A nanobody against an unannotated freshwater protein

The surface that this nanobody covers consists of a helix, a neighbouring strand and the loop between them, and it mixes aromatic and aliphatic side chains with small polar and acidic ones. It belongs to an unannotated protein from a freshwater metagenome, of which the sequence here may be a single domain. All structures and binding effects described are computed estimates that await experimental testing.

Target sequence: MLFVAGVVSGEKLKSTWQGEGSKFDWSDAVSKAIEIISATGNIFEIANCELAPWHPGRCAEFKVDGKVVAHAGEIHPRVLAELNLPERSCAFAVILSELPVSKVIKPSKILSMPAVVQDVALVVESHVSAAELEHSLKIGAGDLLESINLFDRYDQIGAGKISLAFTLTFRASDRTLTSDEVAKYRDQAIEQAKKDVGAVPRV

Starting nanobody: QVQLVESGGGLVQPRGSLRLSCAASGFNIVNLDMSWYRQAPGKEREMVSTIGGNNNETNYSDSVKGRFTISRDNAKNTVYLHMNSLKPEDTAVYYCNADFFNFNPWGQGTQVTVSS

A model of the two together, with the target as the first chain:
């Protein structure tokens, strides 16, 4: 039996002087289960459930074609204590072997053209979150952006500013991208970030 | 992709009727509590009606009891709001919501305008 599972806890967005942050809760776990099931092209039913080791008021059960394929929720406080996990830790578990082969499946990336990787370092006001900046970069970079990952944060640049650095990975399914083409997409991402959150490239 | 799409709004005269629809895609509404909310200009979003996923039990705000009817058609993956005896104070954007266990998708809303 093959599973995909994860645990989330703690702060999702840190509290700052400009706004209260937020913490992971079981809606984040539910969202992850939805993401995984939906990627298989299956249409699911979702219902509340009471099942160990889940919190009885905060557990969702997912079914496809009448079969249980996933759970997501908050872990029961007794289980958290026994495992020495943080309070209010949430989890999801997707039973991949129970997911039917969908009639409408987007192929996984079995064969791929070479990726082109670009690093971007941007300076923003310290109140700008990495998530906000990442979102703007994704919008500006367009549909050929495969992934974006934060790899560096530097807050010792003074004047209420921080530097955030991301790796942008570009790939097309049907051709090799040129360096010039990808540089254009990267520049569009930077321009969108400038418009949205005042980002400036780090020299 | 999980999505809710409201339709059926429009301009109507007092004492008129409208039927709103909320179509779901990417998931089945079976077993889910479904709700209609509304938000008038300058006001907080308020609950209008709910229908239970397990028992089809309906609830209504006092302001719409006896005039509005919520129903569901699981085969069409759709929730309805029949609105009768409409009043100018029913003017609002109407939103559909699904109870996804603390992850609660909203639709974009449909405008209902009851002329004075």

Residues are numbered sequentially along each chain, without an antibody numbering scheme. In the starting model, the binder's framework residue V2 and its CDR1 loop lie along target F44, E45 and I46. In CDR3, binder F100, F101, N102 and F103 span the strand and helix. Each mutant is made from the best design so far and compared with it.

After N102I in CDR3, the binder is predicted to bind more loosely. The asparagine hydrogen-bonds to target D25 and rests against W26 and S27. The mutant cannot be placed reliably on the target, so no new contacts are available to explain the loss, and it is dropped.

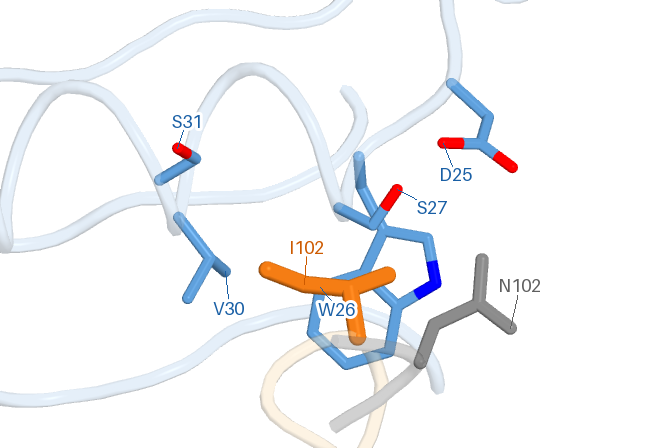
N102I laid onto the earlier pose, with the old side chain gray, the new one orange and target D25, W26, S27, V30 and S31 blue. Here and below, any dashes link polar atoms that lie close in one sampled model; some don't hold up in repeat predictions, and the text doesn't count them.

If N102G is introduced, binding is expected to improve greatly. Glycine gives up the bond to target D25 and only brushes S27. The binder shifts, its N31 gaining a hydrogen bond to target E45 as its N28 loses contact with that residue. Removing the side chain may let CDR3 settle more comfortably against the helix. This becomes the best design so far.

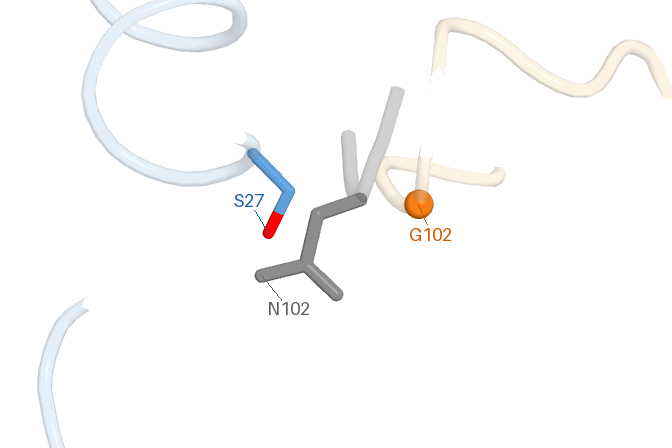
N102G beside target S27, with the old binder laid onto the new pose.

Were the binder to take on N56G in CDR2, the predicted result would be essentially no change in binding. The pose shifts, but neither residue makes lasting contact with the target. This mutant is not adopted.

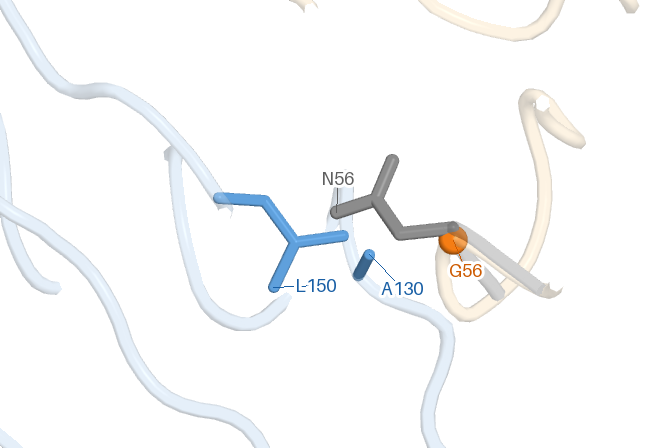
The N56G site, drawn with target A130 and L150.

After F103G in CDR3, the modelled binder holds less tightly. The phenylalanine lies against S31 and I34 of the target helix, whereas glycine merely grazes S27 and S31. The bond from binder N31 to target E45 also disappears. The ring probably supplies useful nonpolar burial, and it stays.

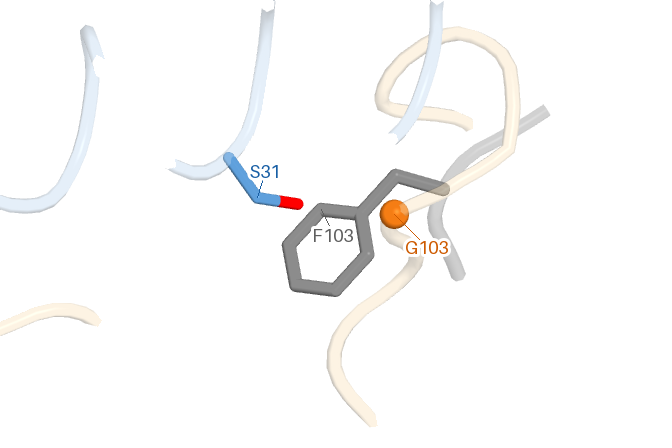
F103G next to target S31.

If N28R in CDR1 and N56G in CDR2 are introduced together, binding is predicted to improve. Arginine preserves the backbone hydrogen bond to target F44 and adds packing against I43 and E45, although binder N31 loses its bond to E45. Position 56 still has no stable contact. Since N56G alone is neutral, N28R is the likely source of the gain, perhaps because its long side chain covers more of the strand's edge. Both substitutions are carried forward.

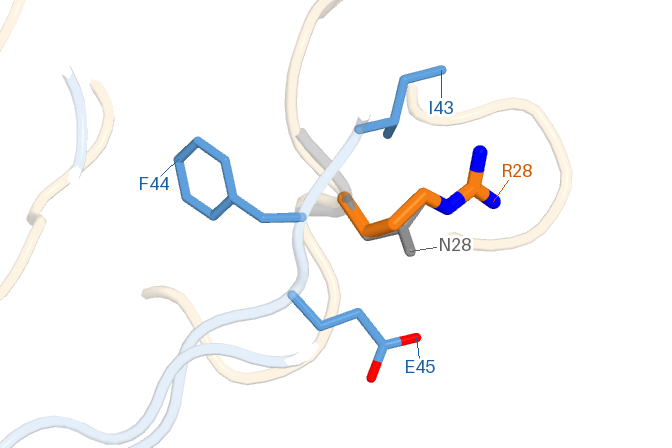
N28R alongside target I43, F44 and E45.

Were the binder to take on F101W in CDR3, the computed result would be weaker binding. Phenylalanine touches target W26, I46, A47, N48 and A60. Tryptophan keeps most of these and adds a hydrogen bond to N48, but loses A60. A backbone hydrogen bond that binder G26 by now makes with target F44 is lost too. The larger ring may fit at the expense of the pairing along the strand, and it is not kept.

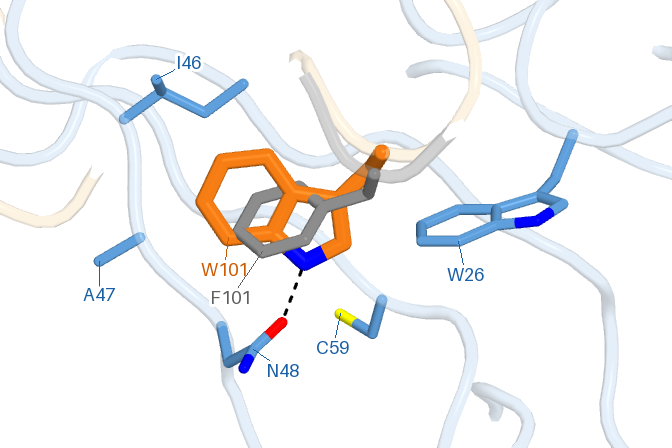
F101W among target W26, I46, A47, N48 and C59.

After L32F in CDR1, the binder is expected to bind more loosely. Both side chains meet target I46, but binder V30 loses its contact with target E45. The ring finds no new partner, and its bulk may disturb the adjoining part of the loop. Leucine is retained.

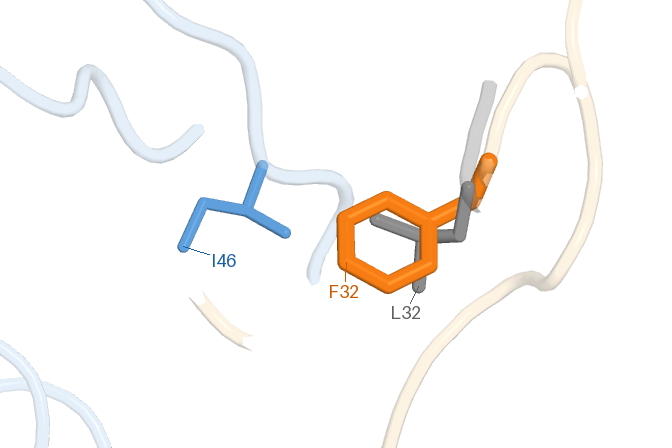
L32F beside target I46.

If F103Q is introduced into CDR3, binding is predicted to weaken. Glutamine hydrogen-bonds to the backbone and side chain of target S27 and still touches S31. It abandons target I34, however, and the backbone bond between binder G26 and target F44 is lost. Together with the glycine mutant, this suggests that hydrophobic cover for I34 matters more than polar bonds that water could also provide. Phenylalanine remains.

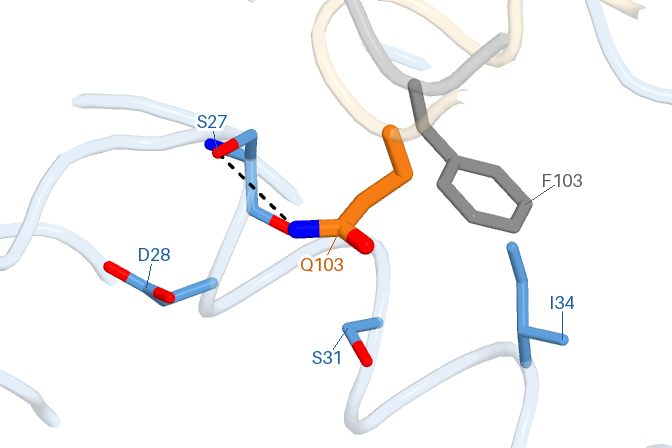
F103Q with target S27, D28, S31 and I34.

Were the binder to take on F100L in CDR3, predicted binding would stay about the same. Despite a shift in pose, leucine reaches the same target residues as phenylalanine: I34, F44 and I46. This hydrophobic patch apparently does not require an aromatic partner at position 100. With no clear gain, the substitution is left out.

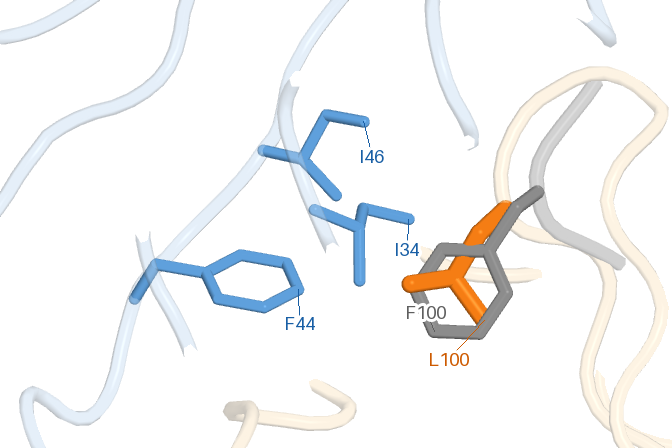
F100L with target I34, F44 and I46.

After G102Y in CDR3, the binder is predicted to bind far more loosely. Glycine only skims target S27, and the tyrosine mutant has no dependable pose from which to read contacts. A plausible inference is that a large ring cannot be accommodated so near the helix. Glycine stays.

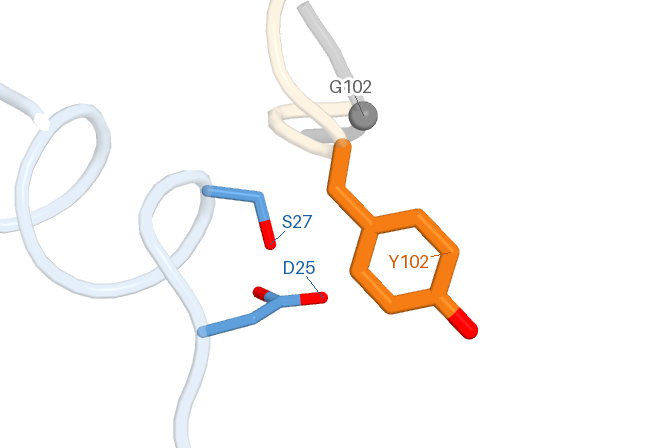
G102Y laid onto the earlier pose, near target D25 and S27.

If F27L in CDR1 and F100M in CDR3 are introduced together, computed binding weakens sharply. Leucine still touches target F44, and methionine still meets I34, F44 and I46, but binder G26 loses its backbone bond to F44. Removing both rings around that target residue may loosen the fit, although the largely unchanged contacts do not account for so great a loss. Neither substitution is tested alone, so neither can take the blame, and both are discarded.

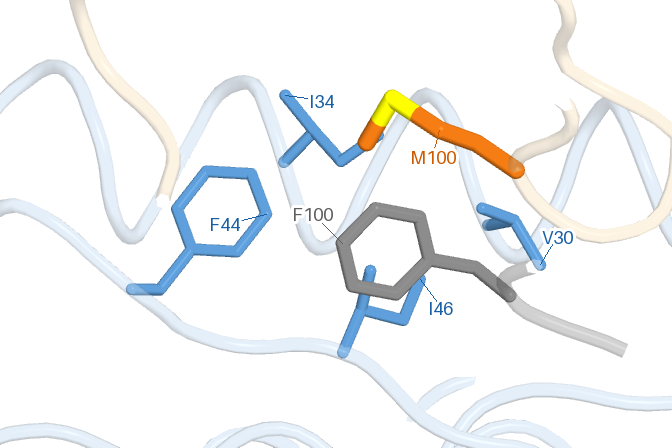
F100M among target V30, I34, F44 and I46.

Were the binder to take on F101P in CDR3, the predicted result would be an improvement in binding. Of the phenylalanine's partners, target W26, I46, A47, N48 and A60, proline keeps only W26. The pose shifts, however, and binder F100 leaves target I34 and F44 to occupy the vacated site, also reaching target V30. Binder F103 loses target S31, while G102 now lies lightly along the helix. Proline restricts the backbone and may favor a loop shape in which its neighbour does the packing. This becomes the best design so far.

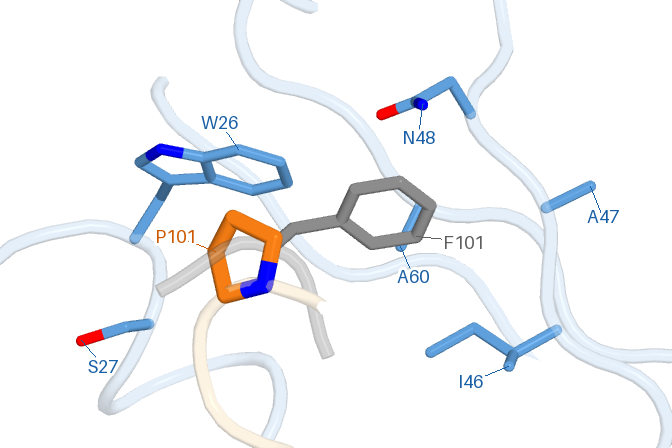
F101P with target W26, S27, I46, A47, N48 and A60.

After G102I in the rearranged CDR3, the modelled binder holds much less tightly. Glycine makes glancing contact with target S27, V30, S31 and I34, whereas isoleucine presses on W26, S27 and V30. The pose shifts, and although binder F103 gains target I46, binder F100 loses target W26 and V30, and binder N31 loses target A47. The branched side chain seems to compete with F100 for the same surface. It is not kept.

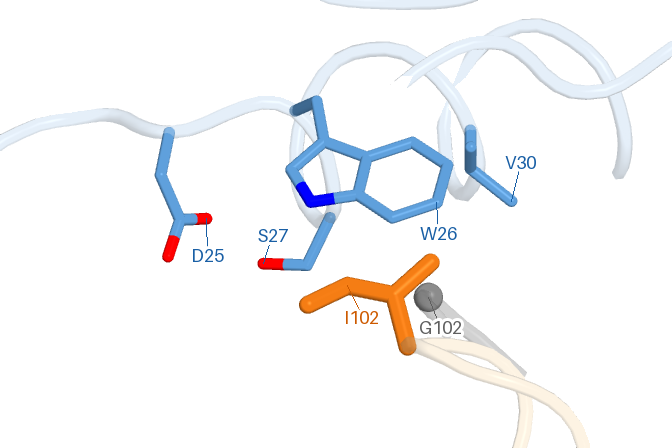
G102I near target D25, W26, S27 and V30.

If F100Y is introduced into CDR3, binding is expected to stay about the same. In a shifted pose, tyrosine retains target W26, V30, I46 and A60, and trades packing on A47 and N48 for a hydrogen bond to N48. Binder N31 also bonds to target E45. The new polar interactions may simply offset the lost packing and the cost of shedding water. Phenylalanine is retained.

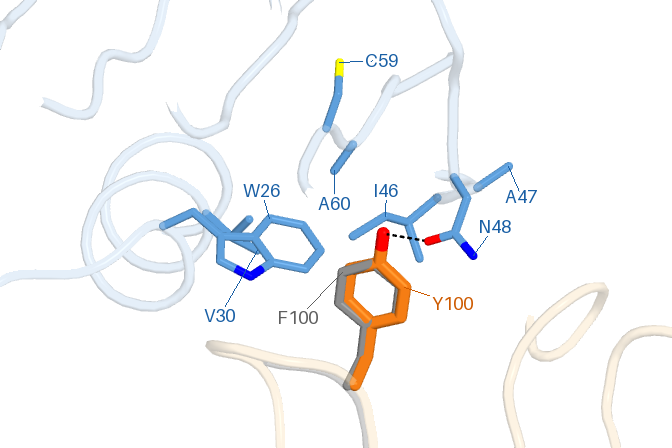
F100Y among target W26, V30, I46, A47, N48, C59 and A60.

Were the binder to take on G26Y in CDR1, the expected result would be weaker binding. Glycine pairs its backbone with that of target F44. Tyrosine loses this hydrogen bond and makes only faint contact with target S38, N42, I43 and F44, with the binder in a different pose. The pairing may depend on the close approach or backbone angles that glycine allows, and G26 stays.

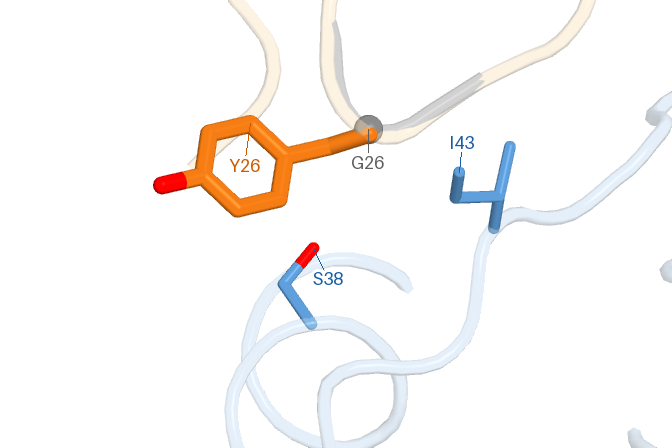
G26Y near target S38 and I43.

After D33E in CDR1, the binder is predicted to bind as before. Neither acidic side chain engages the target consistently, so the extra methylene group appears to have little to act on. The design keeps aspartate.

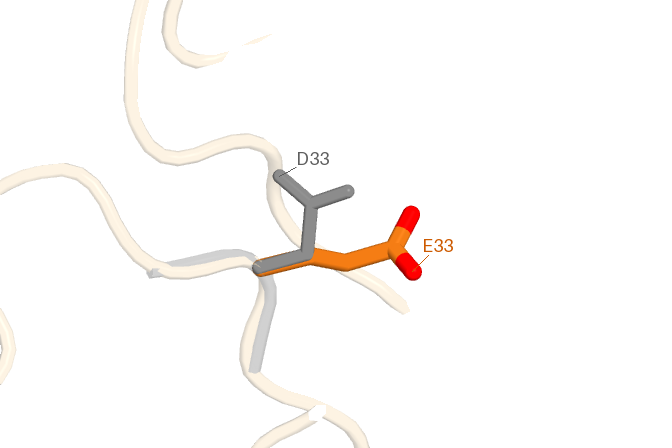
The D33E site, with no target residue close enough to be drawn.

If G102K is introduced into CDR3, binding is computed to weaken. In place of glycine's light touch on the helix, lysine forms a salt bridge with target D25 and leans on W26 and S27, and the binder adopts a different pose. Even a complementary charge apparently fails to repay the cost of fitting a side chain here. The mutant is set aside.

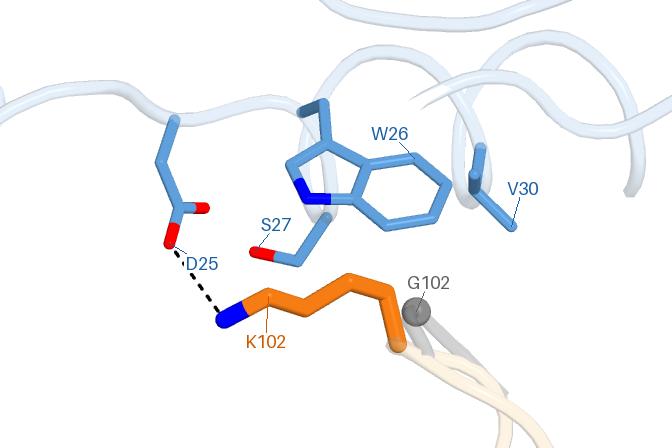
G102K with target D25, W26, S27 and V30.

Were the binder to take on V30H in CDR1 and P101Y in CDR3, the predicted result would be a decline in binding. Histidine keeps the valine's contact with target E45 and adds a hydrogen bond to it. Tyrosine extends beyond proline's partner, target W26, to A47 and N48, and the pose is different. A ring at 101 may intrude on the site now used by binder F100, but the effects of the two substitutions cannot be separated. Neither is adopted.

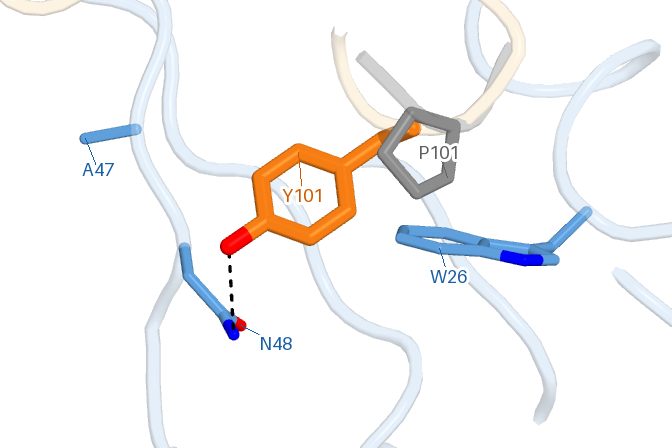
P101Y beside target W26, A47 and N48.

The best design overall carries N28R, N56G, F101P and N102G. It is predicted to bind far better than the starting nanobody, though confidence in its modelled interface is moderate.

Final nanobody: QVQLVESGGGLVQPRGSLRLSCAASGFRIVNLDMSWYRQAPGKEREMVSTIGGNNGETNYSDSVKGRFTISRDNAKNTVYLHMNSLKPEDTAVYYCNADFPGFNPWGQGTQVTVSS

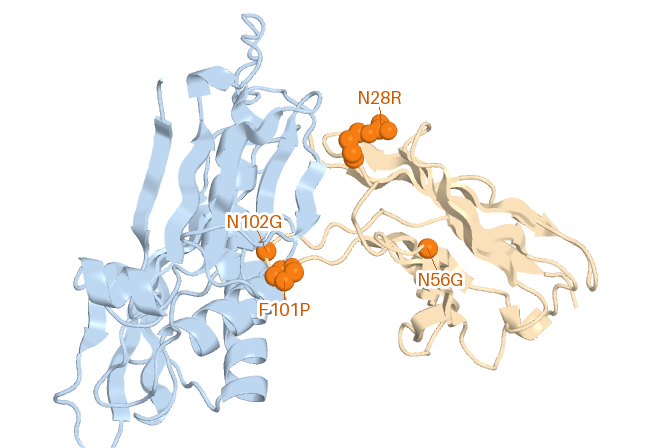
The whole final complex, with the target pale blue, the binder pale orange and the side chains that differ from the start as orange spheres.

Against this target, the predictions favor a binder that pairs its backbone with the start of the strand and covers the adjoining hydrophobic surface. In CDR1, this means glycine at 26 and a long side chain such as arginine at 28, both positions making backbone hydrogen bonds to target F44. Binder V2 and F27 flank that same residue, while binder V30, N31 and L32 meet target E45, A47 and I46 respectively. Binder positions 33 and 56 appear to matter little.

In CDR3, the predictions favor a hydrophobic side chain at 100, proline at 101, glycine at 102 and phenylalanine at 103. F100 sits between target W26, V30 and the strand, where tyrosine serves about as well; leucine is tolerated in the earlier arrangement. P101 rests on target W26, and F103 covers target I34 and F44. The changes to avoid are a side chain at 102, loss of the ring at 103, larger aromatic residues at 26, 32 or 101, and joint removal of the rings at 27 and 100. On this surface, an added hydrogen bond or salt bridge is not predicted to compensate for a disturbed fit.